Reading nanobody substitutions at a bacterial protein's surface

The target is a bacterial dinitrogenase iron-molybdenum cofactor biosynthesis domain-containing protein.

Target sequence: MIIAITAKEASLQSEVDPRFGRAAYFLIANSQTGEVYAHDNTEGIEADNGAGTGASQLMAEYKVDVLYTGHVGPKAAEVLDKAKITYHEHTEGTIEEVLARLPQEESSAPAEEPPEESVSAPENGTIRLAIPADSDAGLQAQRSGHFGKCAYYTLIDIKDQQVQQVVPLQNGGHVQGGCSVPVVLLNANHVNKLIVAGIGGRPLQGFRETGIEVYAGVGETVQETVDLFLNDQLSPISNDQVCGGGPQ

Starting nanobody, numbered sequentially along the chain: EVQLVESGGGLVQAGGSLRLFCAASGFTVSDAWMSWLRQAPGKRREWVALIKPDGSTNYADSVKDRFTISRDNAKNTVSLQMNSLKPEDTAIYFCARIWEFLGDSPNFAVAQWGQGTQVTVSS

Modelled complex:
Amino acid sequence: MIIAITAKEASLQSEVDPRFGRAAYFLIANSQTGEVYAHDNTEGIEADNGAGTGASQLMAEYKVDVLYTGHVGPKAAEVLDKAKITYHEHTEGTIEEVLARLPQEESSAPAEEPPEESVSAPENGTIRLAIPADSDAGLQAQRSGHFGKCAYYTLIDIKDQQVQQVVPLQNGGHVQGGCSVPVVLLNANHVNKLIVAGIGGRPLQGFRETGIEVYAGVGETVQETVDLFLNDQLSPISNDQVCGGGPQ
Amino acid sequence: EVQLVESGGGLVQAGGSLRLFCAASGFTVSDAWMSWLRQAPGKRREWVALIKPDGSTNYADSVKDRFTISRDNAKNTVSLQMNSLKPEDTAIYFCARIWEFLGDSPNFAVAQWGQGTQVTVSS
Repeated sequence: MIIAITAKEASLQSEVDPRFGRAAYFLIANSQTGEVYAHDNTEGIEADNGAGTGASQLMAEYKVDVLYTGHVGPKAAEVLDKAKITYHEHTEGTIEEVLARLPQEESSAPAEEPPEESVSAPENGTIRLAIPADSDAGLQAQRSGHFGKCAYYTLIDIKDQQVQQVVPLQNGGHVQGGCSVPVVLLNANHVNKLIVAGIGGRPLQGFRETGIEVYAGVGETVQETVDLFLNDQLSPISNDQVCGGGPQ
Repeated sequence: EVQLVESGGGLVQAGGSLRLFCAASGFTVSDAWMSWLRQAPGKRREWVALIKPDGSTNYADSVKDRFTISRDNAKNTVSLQMNSLKPEDTAIYFCARIWEFLGDSPNFAVAQWGQGTQVTVSS
């Protein structure tokens, strides 16, 4: 379960921020892992209009199941309802106090399940590539230089040297250093090979442990990168090609 | 409903060993940050050991090299092997699931506690 709580500070000891759209921070907690990420909401605070609807869209992008906040305006509530996000108003206390009572708090509405975003496993003899991308434009998308903070992964199924299927997979946001989330996401979507501009040692080790081969790519678009791969012009990334001590 | 039930506490002589167990229900221990904490008579509760989802572990300096935290994913349990026990290890030991903050400053909060199990080390 993914829980969002509006916070005055990036800390579990912070007070709940009673504002939703203009909260200082959104704390995103995963109840399965116990990990908590702080989203800095400076852009929402500085927005002239639509802070509440923007915040509601952000909750949907984080795949939040339940939101705890002070006040939710009617337009923000509409977006939350369409996204099937349960929300609780008039939340008081510290973040850790709110979290301490979560297993005991009832869901105020049974959410209808959102559509599954997982992609079926490819058929035998099919190789699934993943390429970080800046948009959902499939093969025409521009390749992202950042494998972990990209907006999408373009999944490409290849059989007999031919592209069989192209599916954009939306990537949720990540903390810097939280590179294990892309490993889990791509493994769950049956990716065989990942093609990146660069990668750190920790995520590279994670991909190797799951059996995902990682290649260094040089094309500007997803199409160009796929063409290079099909012509055997890309090589698996080696430990010598890892960005040492660079971006985490 | 999340529940944590500790067991394996008791009386042991100094230099002896004891193994504590924590049975978890309502969540998967291998997905969570799990910890042991202890509270000696008249003292504040202190952190003892941590096991992360990736299986890596951390220990308080006072127990390092003497205590080992581990988990059994098939039984959904966490355990604490305590060797070379000292009278100062006498405490109520608590199994805990924690919230771990992923930010620039380390920060955590206890999500759930067990009831605790008493460990008494005689000299």

All structures and outcomes here are computed, not measured, and real binding may differ.

Q: What does W99F, in the binder's CDR3, do to the starting design?

A: It is predicted to be harmful, so the start remains the baseline. The aromatic side chain shrinks, but neither design docks reliably enough for contacts to explain the result.

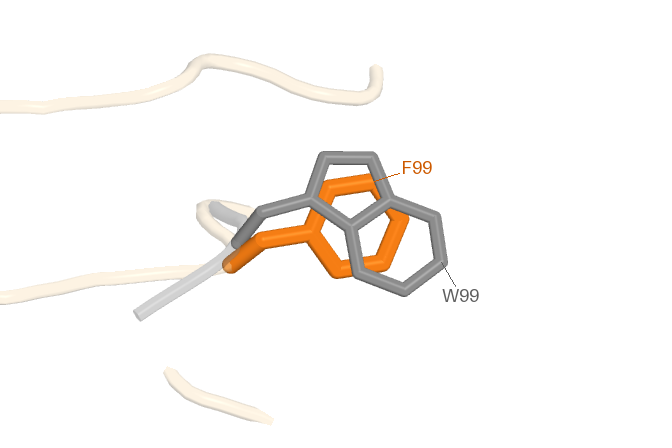
W99F, with the old binder overlaid on the new pose, shows the old side chain gray and the new orange, with no target residue (otherwise blue) in range. Only one of the repeated predictions is pictured each time, with dashes for its possible hydrogen bonds; the text goes by what most predictions agree on, which may be fewer bonds.

Q: How does A109G, also in CDR3, fare?

A: This mutant is inferior by the score. Glycine removes a methyl group and frees the backbone, and the binder's placement stays uncertain.

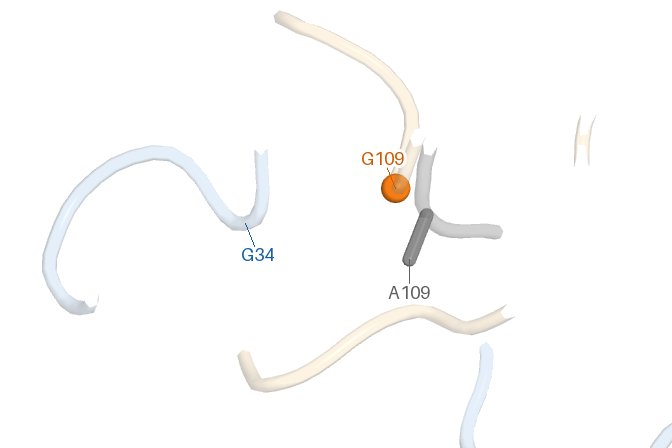
A109G is overlaid near target Gly34.

Q: What about W99K with F108I?

A: The pair is predicted to be harmful. Two CDR3 aromatics give way to a charged and a branched side chain, with no trustworthy interface to interpret.

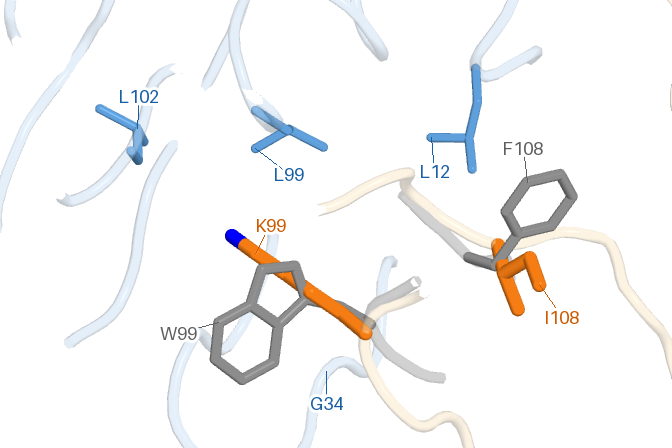
W99K and F108I are overlaid near target Leu12, Gly34, Leu99 and Leu102.

Q: What if L102V and N107G shorten two CDR3 side chains?

A: Weaker binding is predicted. The binder still has no settled position, and the two effects cannot be separated.

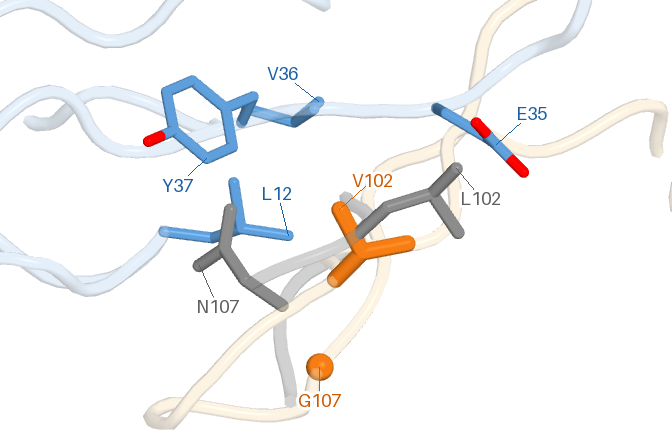
L102V and N107G are overlaid near target Leu12, Glu35, Val36 and Tyr37.

Q: How does I98S compare?

A: It is inferior by the score. A hydrophobic CDR3 residue becomes small and polar, and the docking remains unresolved.

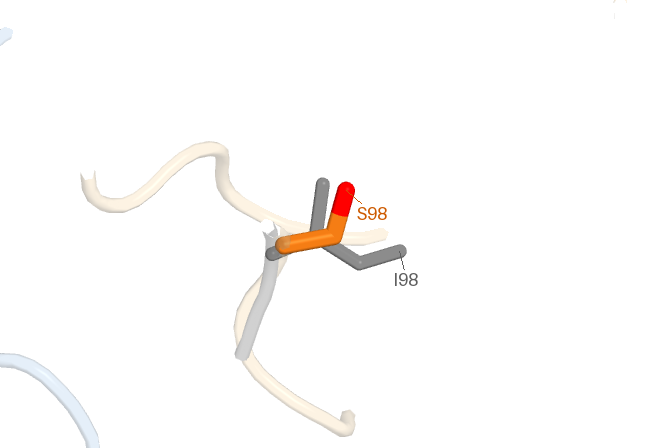
I98S is overlaid with no target residue in range.

Q: What happens next door with R97Y?

A: The mutant is predicted to bind more weakly. An aromatic ring replaces a positive charge at the base of CDR3, without yielding dependable contacts.

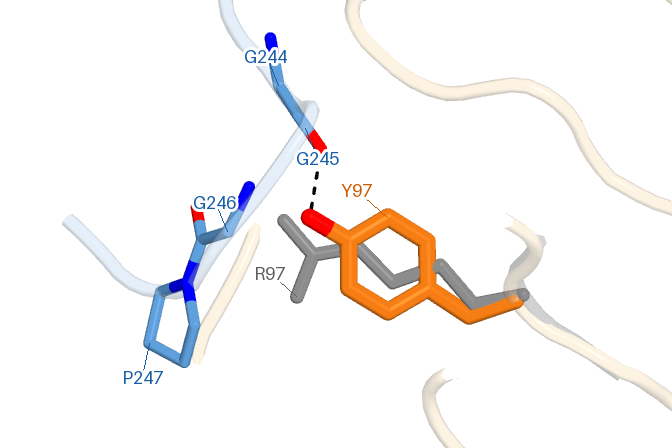
R97Y is overlaid near target Gly244 through Pro247.

Q: What does A32S do in CDR1?

A: The added hydroxyl is predicted to be harmful. The complex is too uncertain to say why.

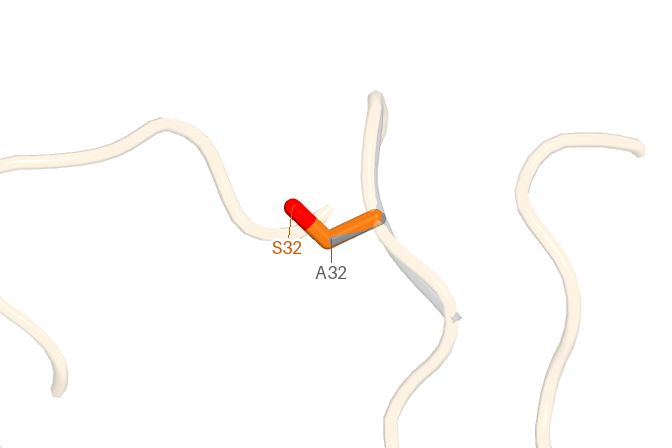
A32S is overlaid with no target residue nearby.

Q: Suppose D31Y and W99Y place tyrosines in CDR1 and CDR3?

A: The result is inferior by the score. The binder loses a negative charge and swaps indole for phenol, still without a clear binding mode.

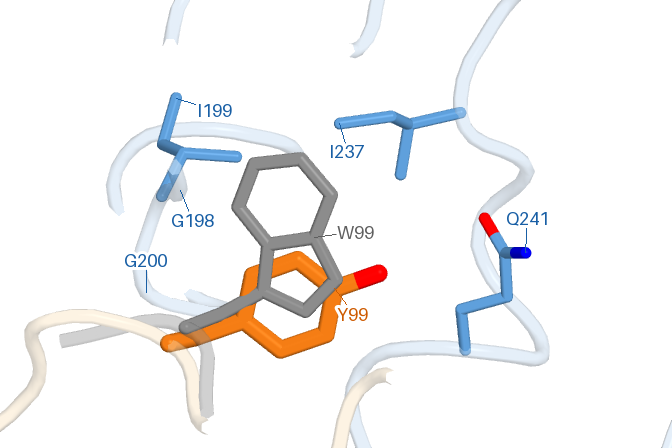
W99Y is overlaid near target Gly198, Ile199, Gly200, Ile237 and Gln241.

Q: And D31Q with F108L, in the same two loops?

A: This mutant is predicted to bind more weakly, leaving the start as the baseline. Removing a charge and an aromatic ring does not settle the docking.

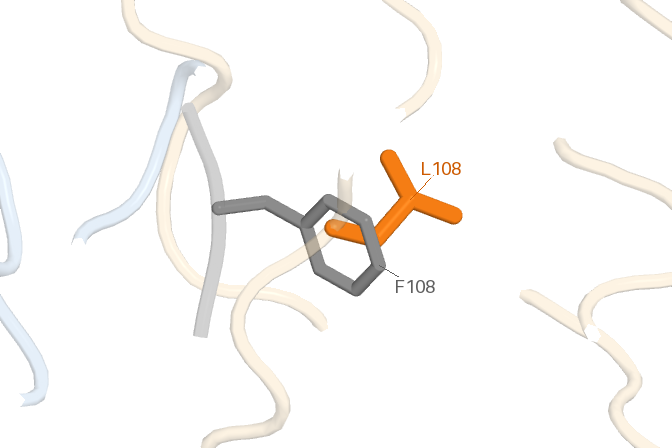
F108L is overlaid with no target residue close enough to draw.

Q: What follows from E100A in CDR3?

A: It is predicted to bind far more tightly and becomes the baseline. The binder now docks in a defined way, with its Ala100 backbone hydrogen bonded to the backbones of Gly34 and Val36 in a target strand. These bonds need no side chain, so the likely inference is that glutamate's bulk or charge obstructs the close approach they require.

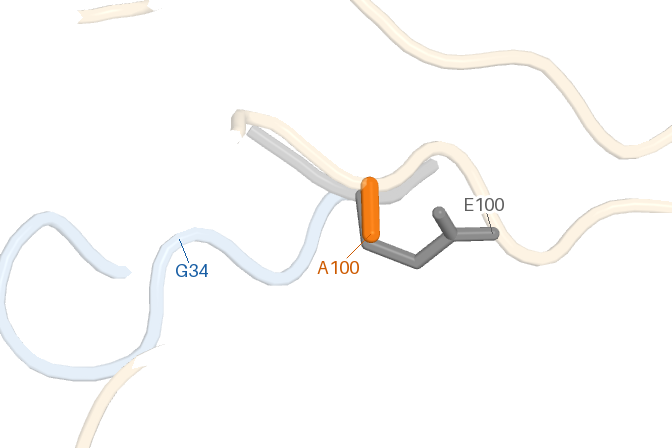
E100A is overlaid near target Gly34.

Q: With Ala100 in place, what do the CDR3 substitutions W99L and V110Q do?

A: They are predicted to be very harmful, and the defined docking disappears. In the baseline, binder Trp99 lies against target Ala29, Asn30, Ser31, Gly34, Val36 and Leu99, while binder Val110 makes no consistent contact. Leucine probably cannot cover the surface that the broad indole does, although the change to Gln110 could also disturb the loop.

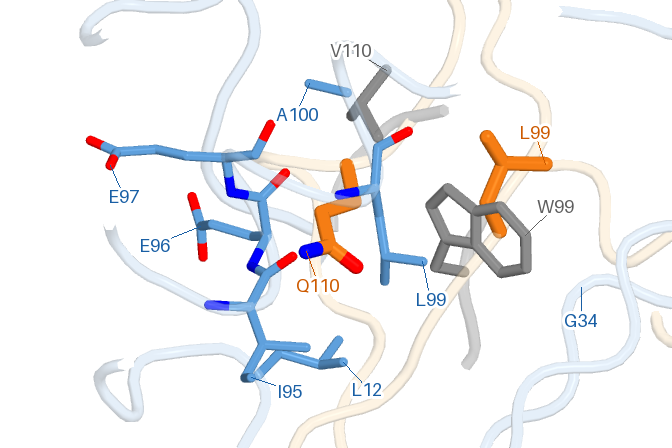
W99L and V110Q are laid onto the earlier pose, near target Leu12, Gly34, Glu96 and Leu99.

Q: How does F101L in CDR3 fare?

A: It is superior by the score and is carried forward. Binder Phe101 touches target Ala10, Ser11, Leu12, Val36, Tyr37 and Ala38, whereas Leu101 keeps only Ser11, Leu12 and Val36. The binder shifts, its Leu102 leaving target Tyr37 and its Phe108 backbone gaining a hydrogen bond to target Gln13. The smaller hydrophobe may let CDR3 sit better against this target loop, despite touching less itself.

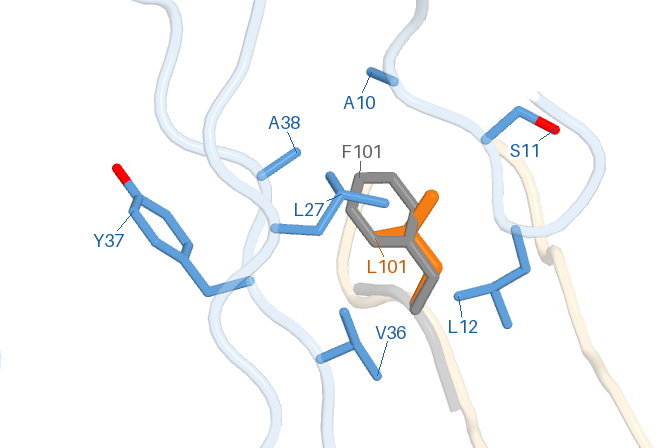
F101L is overlaid among target Ala10, Ser11, Leu12, Val36, Tyr37 and Ala38.

Q: What about N107Y, further along CDR3?

A: Much weaker binding is predicted, so Asn107 stays. This binder asparagine rests on target Leu12 and hydrogen bonds to its backbone and to target Gln13. Tyrosine touches both residues and hydrogen bonds to target Gln13 and Glu96, but loses the bond to the Leu12 backbone. As the pose moves, binder Phe108 loses its bond to Gln13 and binder Ala109 leaves Leu12. The ring seems to gain its contacts at its neighbours' expense.

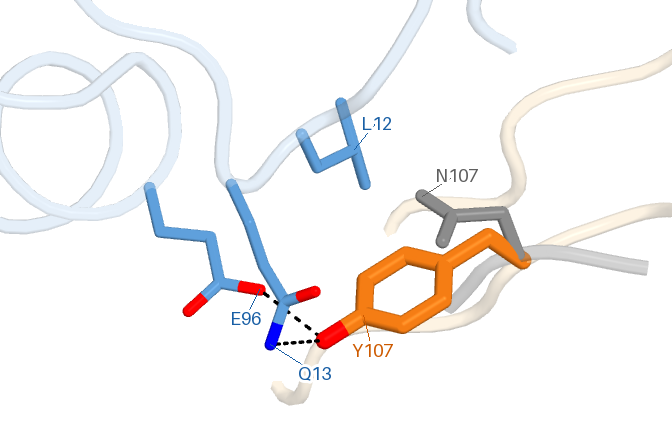
N107Y is overlaid near target Leu12, Gln13 and Glu96.

Q: What happens when A32V in CDR1 accompanies D54K in CDR2?

A: The pair is predicted to be helpful, and both join the baseline. Binder Ala32 only grazes target Gln32 and Thr33, while the larger Val32 rests against Thr33. Binder Asp54 has no stable partner, but the longer Lys54 hydrogen bonds to Asn187 in a target helix. The pose adjusts, bringing binder Trp99 against target Leu102 and binder Leu102 against target Thr210. Greater reach plausibly helps, but neither substitution can be credited alone.

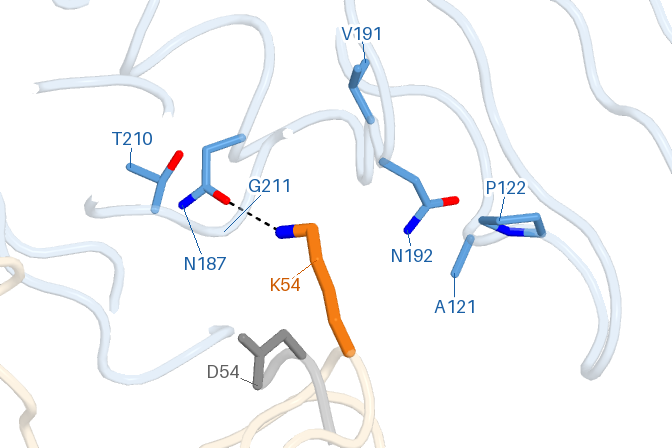
D54K is shown with nearby target residues including Asn187, Val191, Asn192 and Thr210.

Q: How do A100N and L101M act together in CDR3?

A: The mutant is far inferior by the score and is set aside. Binder Asn100 keeps the backbone bonds to target Gly34 and Val36, and Met101 adds target Leu27 to leucine's contacts. Binder Leu102 regains target Tyr37, while binder Trp99 loses target Leu102. These modest changes do not readily explain so large a drop.

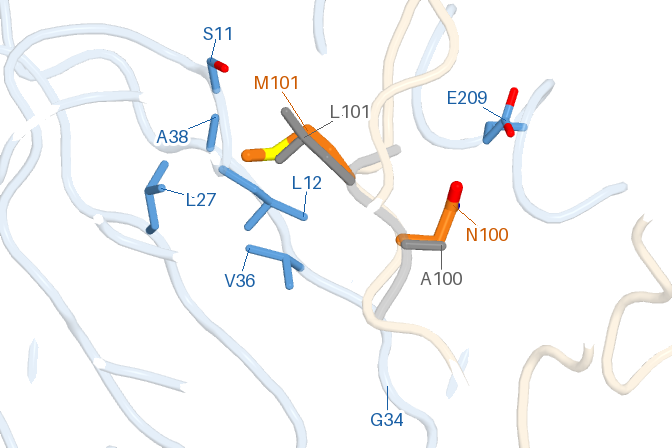
A100N and L101M are shown near target Ser11, Leu12, Leu27, Gly34 and Val36.

Q: What does A109K do in CDR3?

A: It is predicted to bind much more weakly, and the baseline stands. Binder Ala109 nestles against target Leu12 and Glu96. Lysine forms a salt bridge with Glu96 but gives up Leu12, and the bond from the binder's Phe108 backbone to target Gln13 breaks. Elsewhere, binder Lys52 hydrogen bonds to the backbone of target Glu209, and binder Lys54 touches target Gly211. These gains apparently cannot repay the poorer fit at Leu12 and Gln13.

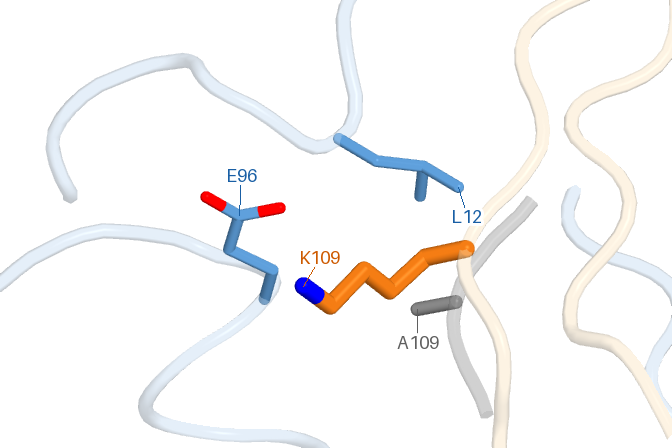
A109K is shown with target Leu12 and Glu96.

The best design overall carries A32V, D54K, E100A and F101L. It is far superior to the start by the score, and its interface is predicted with confidence.

Final sequence: EVQLVESGGGLVQAGGSLRLFCAASGFTVSDVWMSWLRQAPGKRREWVALIKPKGSTNYADSVKDRFTISRDNAKNTVSLQMNSLKPEDTAIYFCARIWALLGDSPNFAVAQWGQGTQVTVSS

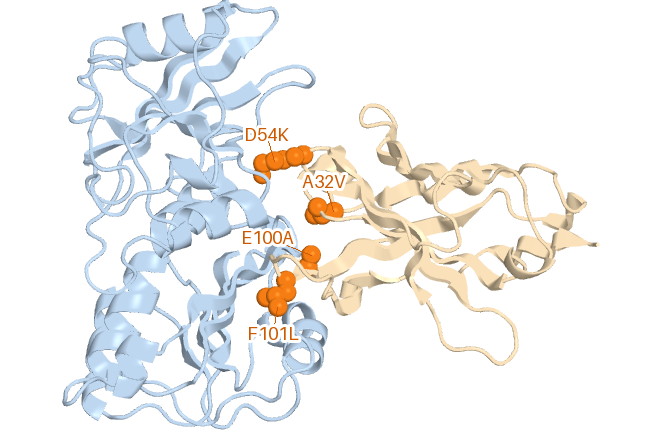
The whole final complex shows the target in pale blue, the binder in pale orange and side chains that differ from the start as orange spheres.

The predictions favor a binder whose CDR3 backbone pairs with the target strand at Gly34 and Val36, through binder positions 100 and 102. Small alanine suits position 100, flanked by a broad tryptophan at 99 and leucine in preference to phenylalanine at 101. At the target loop from Ser11 to Gln13, they favor the binder's compact, hydrogen-bonding Asn107, a backbone bond from Phe108 and a small Ala109.

Around this core, binder Trp33 hydrogen bonds to target Glu35 and binder Arg97 to the backbone of target Ser31, while the binder's hydrophobic Val32 and long Lys54 are favored as a pair. In the binder, the predictions argue against glutamate at 100, tyrosine at 107, lysine at 109, and the combinations W99L with V110Q and A100N with L101M. An added contact, even a salt bridge, appears a poor trade when it costs the backbone hydrogen bonds at the target loop.